Mutating a helical minibinder against an Acinetobacter dehydratase

The target is 3-hydroxyacyl-ACP dehydratase from Acinetobacter, with this sequence: MGQFIPMAQCVAQEADKLQFKAKVNKELLAFEGHFPEFAVFPGVAQIAMVQQIISQYFASLGVIQRIEQLRFQNFILPDQEIFIVLEQTEQSMNFKLTNAAQDVVASGRLFFKDEQPKDQQS

The starting binder is a 92-residue miniprotein: DRLAELLKRLQKETDDLTAESFDEFQDARDEEGAEEALERFIRKFRKLLERVEEEAGGDEEEVREIKALFYYEYDNFLAVVEFLLIQRERER

Predicted structure:
């Protein structure tokens, strides 16, 4: 039974802010090929995990179309726990991943298909 | 420590380079523009690695650790570019 990415657990939910945690078990398929002598949870798996959460909790947004200020600042190693914060704004969604030491491991601003964000709230 | 300070500075420059380059790639109007943005990223990335070697003063082990972080960001950049292209095709 192979999973590519872990299932994230919601630990806090507000109107425009959700918080999750997930453990990146060493058996996850995302570690295959990343890298032969140094196992890390790749950035694309981190984005796929964020997309999975969005599909579950913000299904009307659809798929991520654009990411601004995308940064991968620290490694995520096997069996580490990570924490995910998603915060919706008027035109985008901010994401931030941290480790148990509260180091930022990834961040960015997500954009979805062309919507009318200000007109939706006026 | 001077080496620790160098590493922090170079990591910030790498983060800024990859974020800016990714934005340039996404802002390209066509495939040719996207390829040019990727080529600019590669050239700037190589120049940054050259600066690492010059400033580190030949400490090969510390240079390798810095390069590992750089290549992690490089690989992530390319893989996320591919991910987004696939997602956009499926939304068409």
């Amino acid at each position: 039974m192979g999973q590519f990415i872990p299932m994230a657990q919601c630990v806090a939910q507000e109107a425009d802010k959700l918080q999750f945690k997930a453990k990146v078990n060493k058996e996850l398929l995302a570690f295959e090929g990343h890298f032969p002598e140094f196992a890390v949870f790749p950035g694309v798996a981190q984005i796929a995990m964020v997309q999975q959460i969005i599909s579950q909790y913000f299904a009307s947004l659809g798929v991520i179309q654009r990411i601004e200020q995308l940064r991968f600042q620290n490694f995520i190693l096997p069996d580490q726990e990570i924490f995910i914060v998603l915060e919706q704004t008027e035109q985008s969604m901010n994401f931030k991943l941290t480790n148990a030491a509260q180091d930022v491991v990834a961040s960015g601003r997500l954009f979805f298909k062309d919507e009318q964000p200000k007109d939706q709230q006026s | 420590d001077r080496l620790a300070e160098l590493l922090k500075r170079l990591q910030k420059e790498t983060d800024d380079l990859t974020a800016e380059s990714f934005d340039e790639f996404q802002d390209a109007r066509d495939e040719e523009g996207a390829e040019e943005a990727l080529e600019r990223f590669i050239r700037k990335f190589r120049k940054l690695l050259e600066r690492v070697e010059e400033e580190a003063g030949g400490d090969e082990e510390e240079v390798r650790e810095i390069k590992a972080l750089f290549y992690y960001e490089y690989d992530n950049f390319l893989a996320v570019v591919e991910f987004l292209l696939i997602q956009r095709e499926r939304e068409r």

The site on the target combines a helical stretch (Gly43, Val44, Ile47, Ala48), a strand (Gln65 to Glu68) and loops bearing Phe35, Val63, Phe72 and Phe75. The binder meets it with its first and third helices. All structures here are computed, and every effect on binding is a prediction drawn from the modelled interface, not a measurement. Each round mutates the template, meaning the best design so far, and is compared with it.

Round 1 introduces Q11M+N76D, and the predicted effect is negative. In the binder's first helix, Gln11 hydrogen-bonds to the backbone of target Gln73, whereas methionine makes no lasting contact. In the third helix, Asp76 keeps the backbone bond to target Gly43 but packs against Pro42 instead of Gly43 and Phe72. Binder Tyr72 also loses its bond to target Gln46. The lost hydrogen bonds may explain the decline, and the template stays.

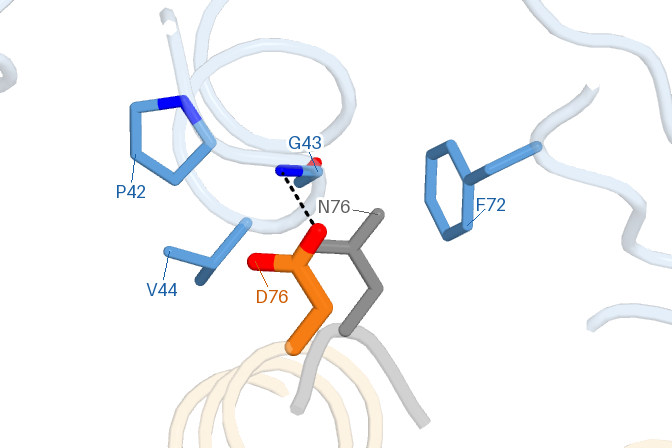
N76D beside target Pro42, Gly43, Val44 and Phe72, with the old side chain gray, the new one orange and target residues blue. These views use one predicted model apiece and draw its polar contacts as dashes; the text follows the consensus of the predictions, so the two can differ.

With D27E+Y72I+A79V+R88E, round 2 ranks far worse and is discarded. The model cannot place this binder reliably, so only the old contacts offer clues. Binder Asp27 forms a salt bridge with target Arg66, Tyr72 lies against target Val40 and Phe75, and Ala79 meets target Val44. Several working contacts are altered together, and none can be singled out.

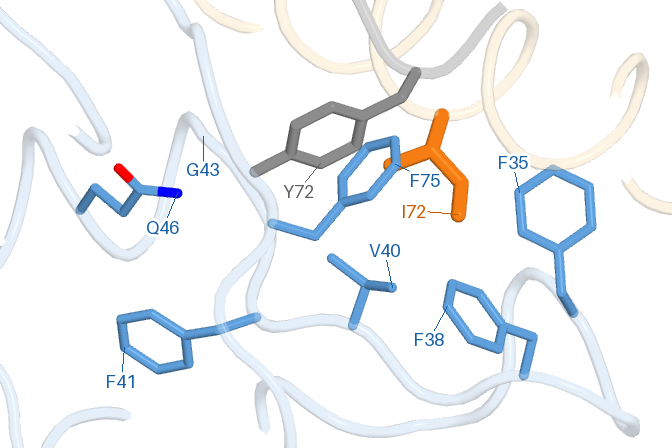
Y72I with target Phe35, Val40, Gln46 and Phe75.

Round 3, L3E+Q11M+E53V, performs about as well as the template in silico. Binder positions 3 and 53 stay clear of the target. This time Met11 rests on target Gln73, Asn74 and Phe75, while binder Asp15 gains a salt bridge to target Arg71. These gains may just offset the lost glutamine bond. The template is unchanged.

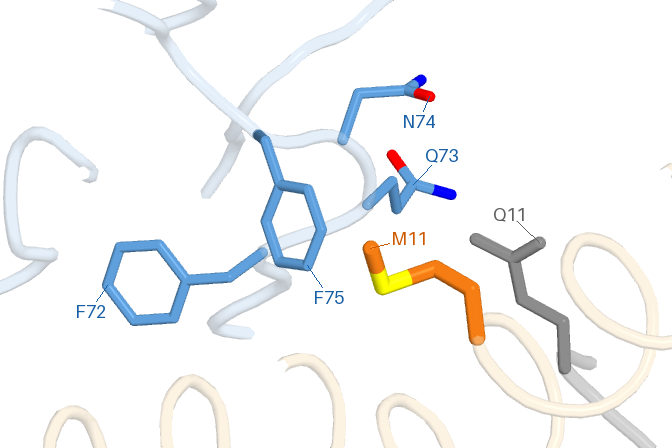
Q11M with target Phe72, Gln73, Asn74 and Phe75.

Under Q11M+Y72F+Q87L in round 4, the modelled interface deteriorates. Binder Phe72 preserves the packing on target Val40 and Phe75, but has no hydroxyl to offer Gln46. Binder Leu87 only grazes target Val63, against which glutamine sat, and Met11 finds no stable partner. Polar groups seem to be surrendered without new packing in return, and the variant is dropped.

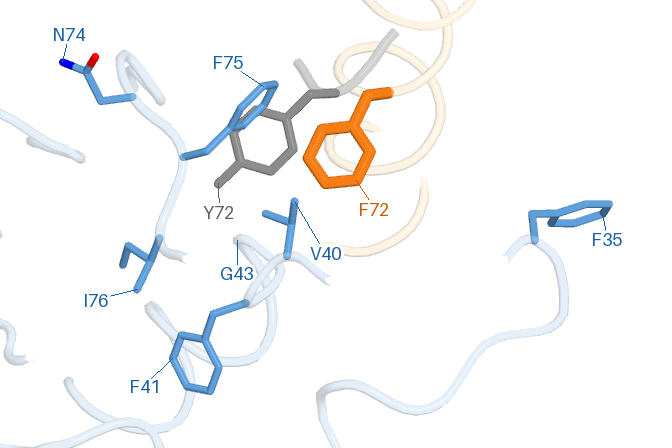
Y72F with target Phe35, Val40 and Phe75.

Round 5 brings F22Y+A68W+Y72V and leaves the ranking essentially level, so the template stays. The large ring of binder Trp68 reaches target Phe35 and Phe38, and Val72 contacts target Phe35, Val40 and Phe75. However, the bond to target Gln46 disappears, and binder Tyr22 keeps target Leu70 but loses Ile67. Gains and losses plausibly cancel, and in this company position 72 manages without a ring.

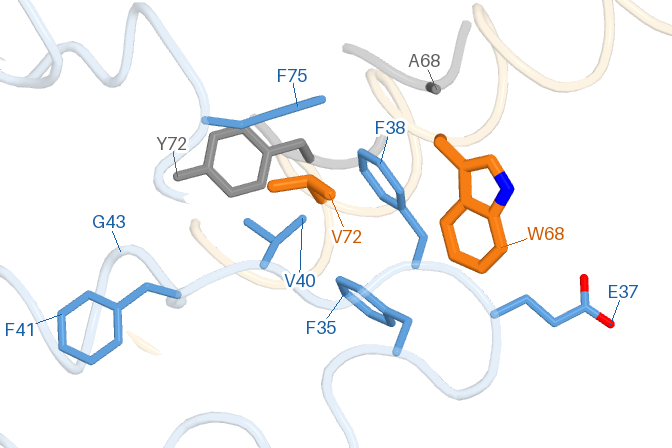
Y72V and A68W with target Phe35, Phe38, Val40 and Phe75.

The predicted effect of A4E+I86A in round 6 is neutral. Neither binder position engages the target before or after, which fits the result. Binder Gln87 picks up a hydrogen bond to target Gln51, but the mutations are not kept.

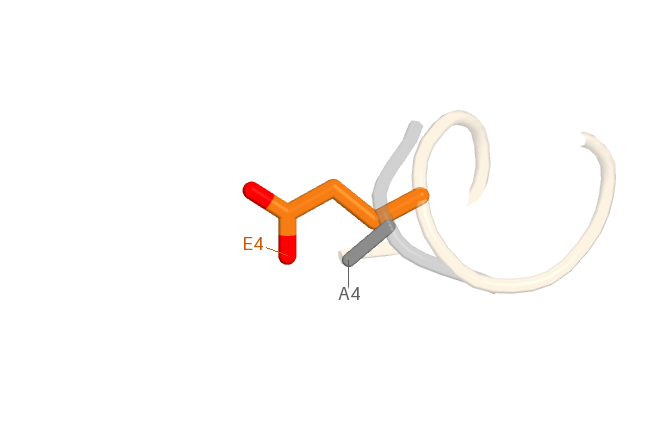
A4E, with the old binder overlaid on the new pose and no target residue near enough to draw.

Round 7 tests A19M+F22Y+E73L+N76Q, which underperforms in silico and is set aside. Binder Met19 adds packing on target Gln69 and Arg71, Gln76 reproduces the asparagine's contacts, and Leu73 sits apart from the target. Binder Tyr22 again loses target Ile67, and Tyr72 loses its bond to Gln46. Similar losses accompany the level result of round 5, so the contacts do not fully explain this one.

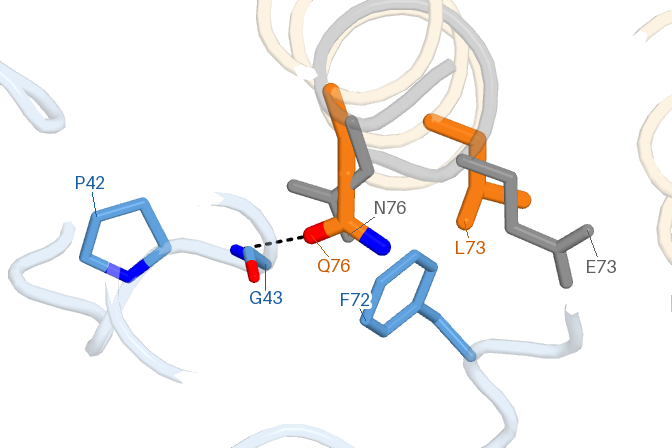
N76Q and E73L with target Pro42, Gly43 and Phe72.

In round 8, L7I+D23E+L69Y improves the modelled interface. Binder Asp23 only brushes target Arg66, but glutamate, one carbon longer, lies against Glu68 and hydrogen-bonds to the Gln69 backbone. Binder Tyr69 covers target Phe75 as leucine did, and Ile7 makes no consistent contact. The extra reach at position 23 is the likeliest benefit, although it is not tested alone. All three mutations enter the template.

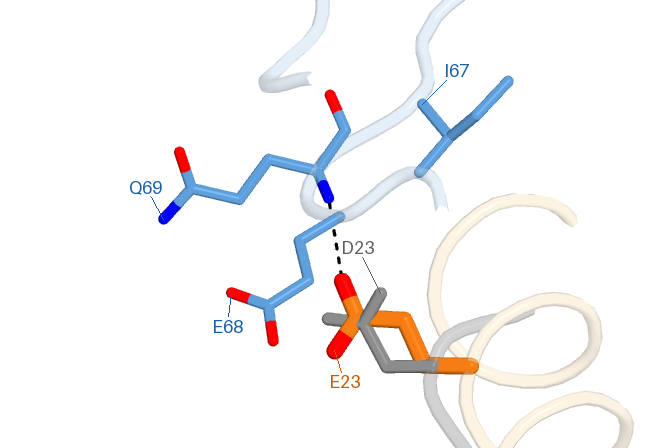
D23E with target Ile67, Glu68 and Gln69.

Round 9 applies E23D+Y72N+L84F, and the predicted effect is strongly negative. No trustworthy binding mode emerges. The mutations shorten binder Glu23, put a small polar group where Tyr72 meets target Val40 and Phe75, and enlarge Leu84, which sits against target Ile64 and Ile67. Any of these could disturb the fit, and none is retained.

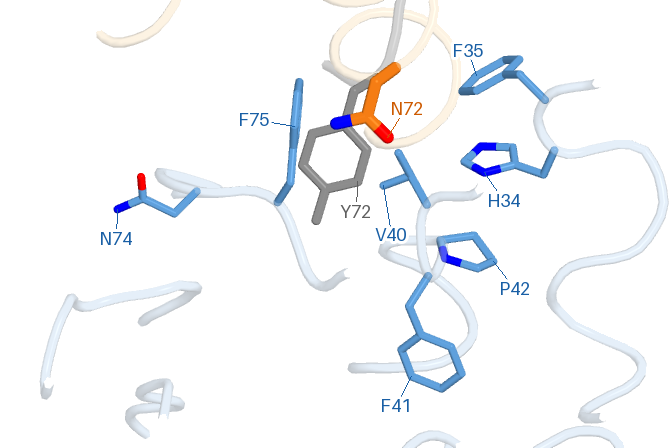
Y72N with target Phe35, Val40, Pro42 and Phe75.

N76Q+A79R+F83A+L84I ranks far worse in round 10 and is rejected. Again the binder's placement is uncertain. In the template, binder Ala79 faces target Val44, and Phe83 spans Val44, Ile47 and Ala48. Adding a long charged side chain while removing that ring probably suits this nonpolar patch poorly, though positions 76 and 84 change too.

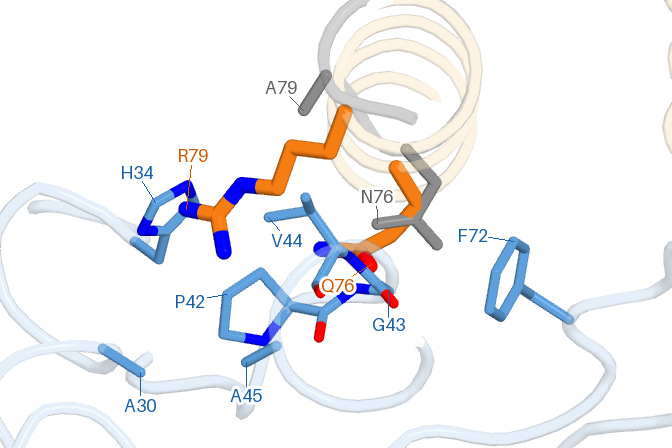
N76Q and A79R, overlaid on the earlier design's pose, with target Pro42, Gly43, Val44 and Phe72.

Round 11, Q11M+V80L, outperforms the template in silico and replaces it. Binder Val80 contacts target Val44, Leu70 and Phe72, while the longer leucine trades Leu70 for Ile47, perhaps filling the hydrophobic space more fully. Binder Glu91 also gains a bond to the backbone of target Val63. Position 11 has no persistent contact before or after, so Leu80 is the more plausible contributor.

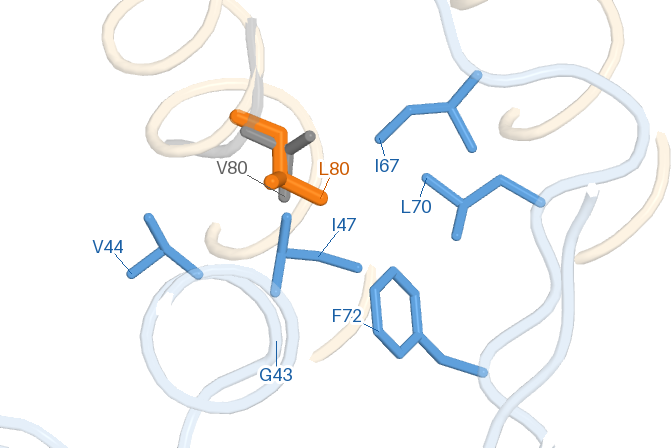
V80L with target Val44, Ile47, Leu70 and Phe72.

With F22H+R88K+E91D in round 12, the modelled interface deteriorates sharply. Binder His22 loses target Ile67, and Lys88 lacks the arginine's bond to the Gln65 backbone. Binder Asp91 bonds to target Gln65 but gives up Val63 and Lys113. Binder Leu80 also slips from target Val44, Ile47 and Phe72 onto Leu70, suggesting that these conservative-looking swaps unsettle the third helix. The template stands.

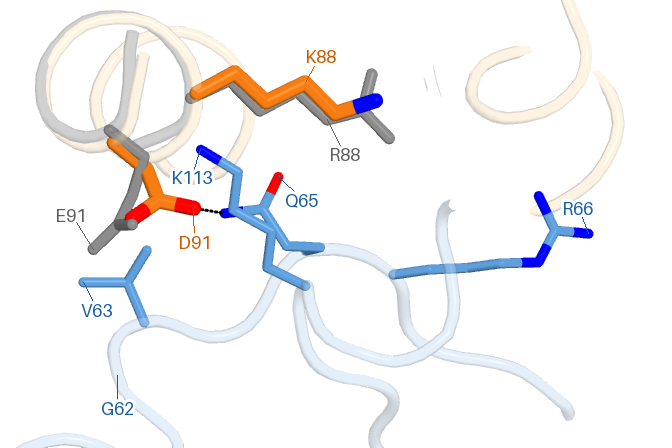
E91D and R88K with target Val63, Gln65 and Lys113.

Round 13 makes E23N+Y69F+E91D, which underperforms by a wide margin and is not adopted. The binder shifts on the target. Its Asn23 bonds to the backbone of target Ile67 instead of Gln69, Asp91 scarcely reaches Val63, and Phe69 adds contact with target Phe35. Binder Asp15 loses its salt bridge to target Arg71, and binder Lys12 approaches that like charge. The longer glutamates may help hold the helices in register.

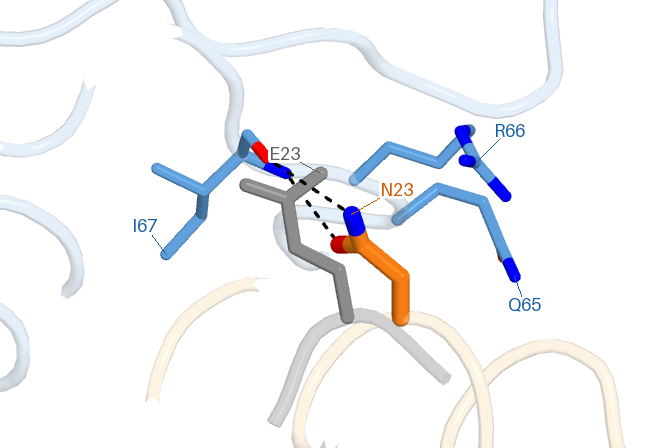
E23N, with the old binder overlaid on the new pose, beside target Gln65, Arg66 and Ile67.

The predicted effect of round 14, Y71H+L80K+L84P+Q87A, is heavily negative, and the template is retained. The model settles on no dependable arrangement. Binder Lys80 puts a charge where leucine meets target Val44, Ile47 and Phe72, and proline at 84 is liable to break the helix. Binder Ala87 also cannot supply glutamine's bond to target Gln51. These are likelier causes than the peripheral position 71.

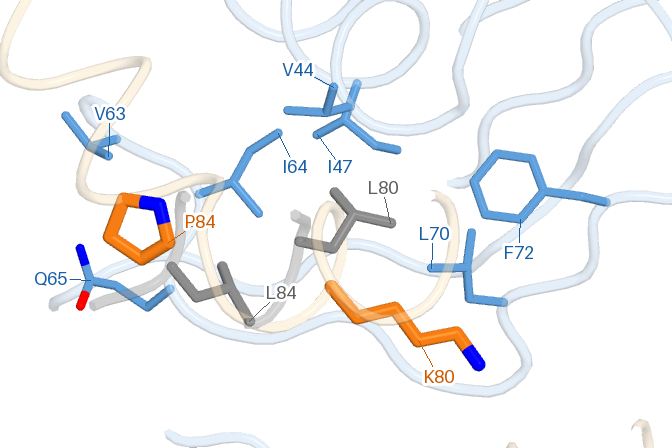
L80K and L84P with target Val44, Ile47, Ile64 and Phe72.

Round 15 combines Y72F+D75H+N76D and ranks about the same. Binder Asp76 bonds to the backbones of target Gly43 and Val44, at the start of a helix, where exposed NH groups generally welcome a carboxylate. Binder Phe72 sits on target Val40 and Pro42, without the Gln46 bond. Meanwhile, binder His75 lacks aspartate's bond to target His34 and its packing on Phe35. The trade appears even, and the template stays.

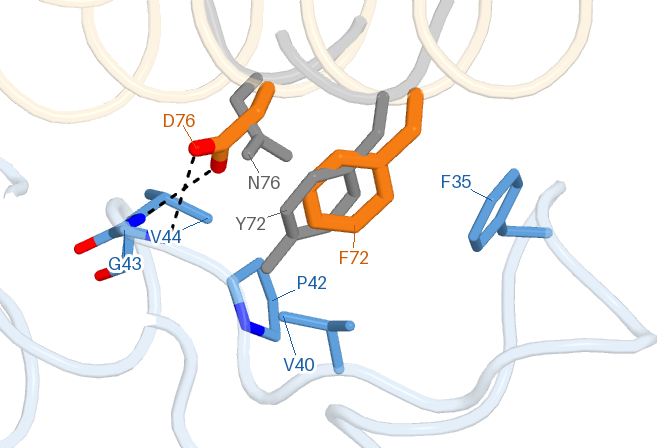
Y72F and N76D, with the old binder overlaid on the new pose, beside target Val40, Pro42, Gly43 and Val44.

Y71V+N76I+F83Q+E91M, in round 16, fares far worse in silico and is abandoned. No credible complex is modelled. The side chains of binder Ile76 and Met91 cannot replace the backbone bonds to target Gly43 and Val63, and Gln83 turns polar opposite target Val44, Ile47 and Ala48. The chemistry looks mismatched at each of these sites.

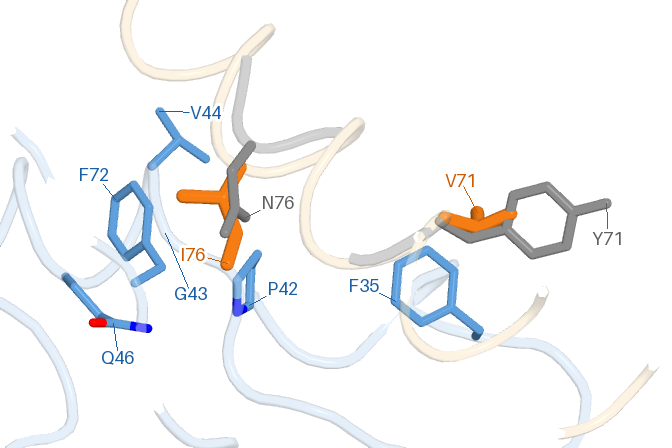
N76I and Y71V, overlaid on the earlier design's pose, with target Phe35, Pro42, Gly43 and Phe72.

In round 17, D16S+E23S+L84M makes the modelled interface much worse. Binder Ser16 loses a salt bridge to target Arg71, and Ser23 no longer bonds to the Gln69 backbone. Binder Met84 leaves target Ile64 for Gln65, Arg66 and Ile67, while Phe83 loses target Ala48. The serines seem too short to anchor the first helix, though the methionine may share responsibility. Nothing is carried forward.

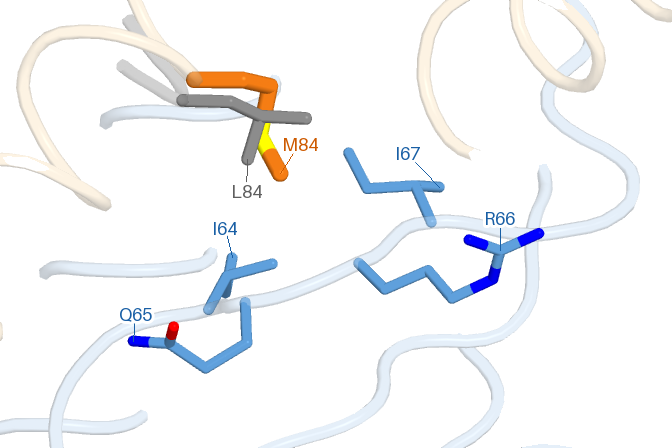
L84M with target Ile64, Gln65, Arg66 and Ile67.

Round 18 introduces K8R+Y71H+Y72F+N76D, which ranks better and becomes the template. Binder Asp76 again bonds to the backbones of target Gly43 and Val44, and Phe72 covers target Phe35, Val40 and Pro42. Unlike lysine, binder Arg8 engages the target, bonding to Asn74 and lying on Phe75. Binder Leu3 and Ala4 now reach target Phe38, although Asp75 loses its contacts and His71 holds none. Since round 15 shares Y72F+N76D without improving, Arg8 may tip the balance, but the variants also differ at positions 71 and 75.

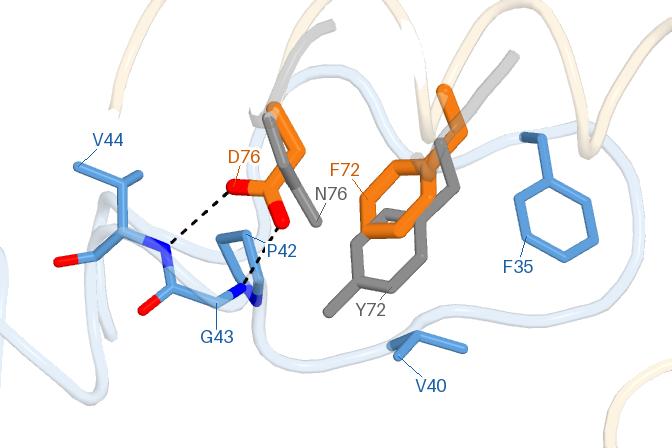
Y72F and N76D, with the old binder overlaid on the new pose, beside target Phe35, Val40, Pro42, Gly43 and Val44.

This last template is the best design overall, ranking far better than the start with a confidently predicted interface. It carries L7I+K8R+Q11M+D23E+L69Y+Y71H+Y72F+N76D+V80L: DRLAELIRRLMKETDDLTAESFEEFQDARDEEGAEEALERFIRKFRKLLERVEEEAGGDEEEVREIKAYFHFEYDDFLALVEFLLIQRERER

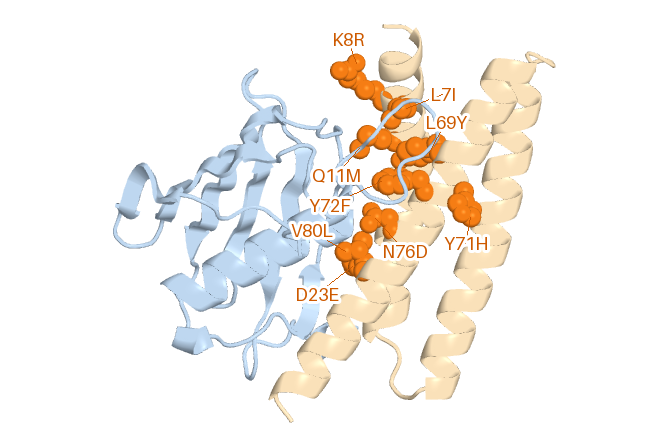
The whole final complex, with the target pale blue, the binder pale orange and side chains that differ from the start as orange spheres.

The predictions favor a hydrophobic core on the binder's third helix, with Leu80 and Phe83 against target Val44 and Ile47, and Leu84 against Ile64. Binder position 72 suits a hydrophobic side chain near target Phe35 and Val40, and position 76 a short polar one facing the Gly43 backbone. Binder Ile7, Arg8 and Met11 end up around target Phe75, although methionine's contacts depend on the surrounding design.

Along the target's strand and adjoining loops, the models favor polar side chains with enough reach: binder Glu23, Arg88 and Glu91 bond to the backbones of target Gln69, Gln65 and Val63. Binder Asp15, Asp16 and Asp27 complement target Arg71 and Arg66, while Phe22 covers Ile67 and Leu70. Most of these preferences are inferred from combined mutations. On that evidence, the predictions argue against charges at binder positions 79 and 80, removing the ring at 83, replacing Leu84, and shortening the glutamates at 23 and 91.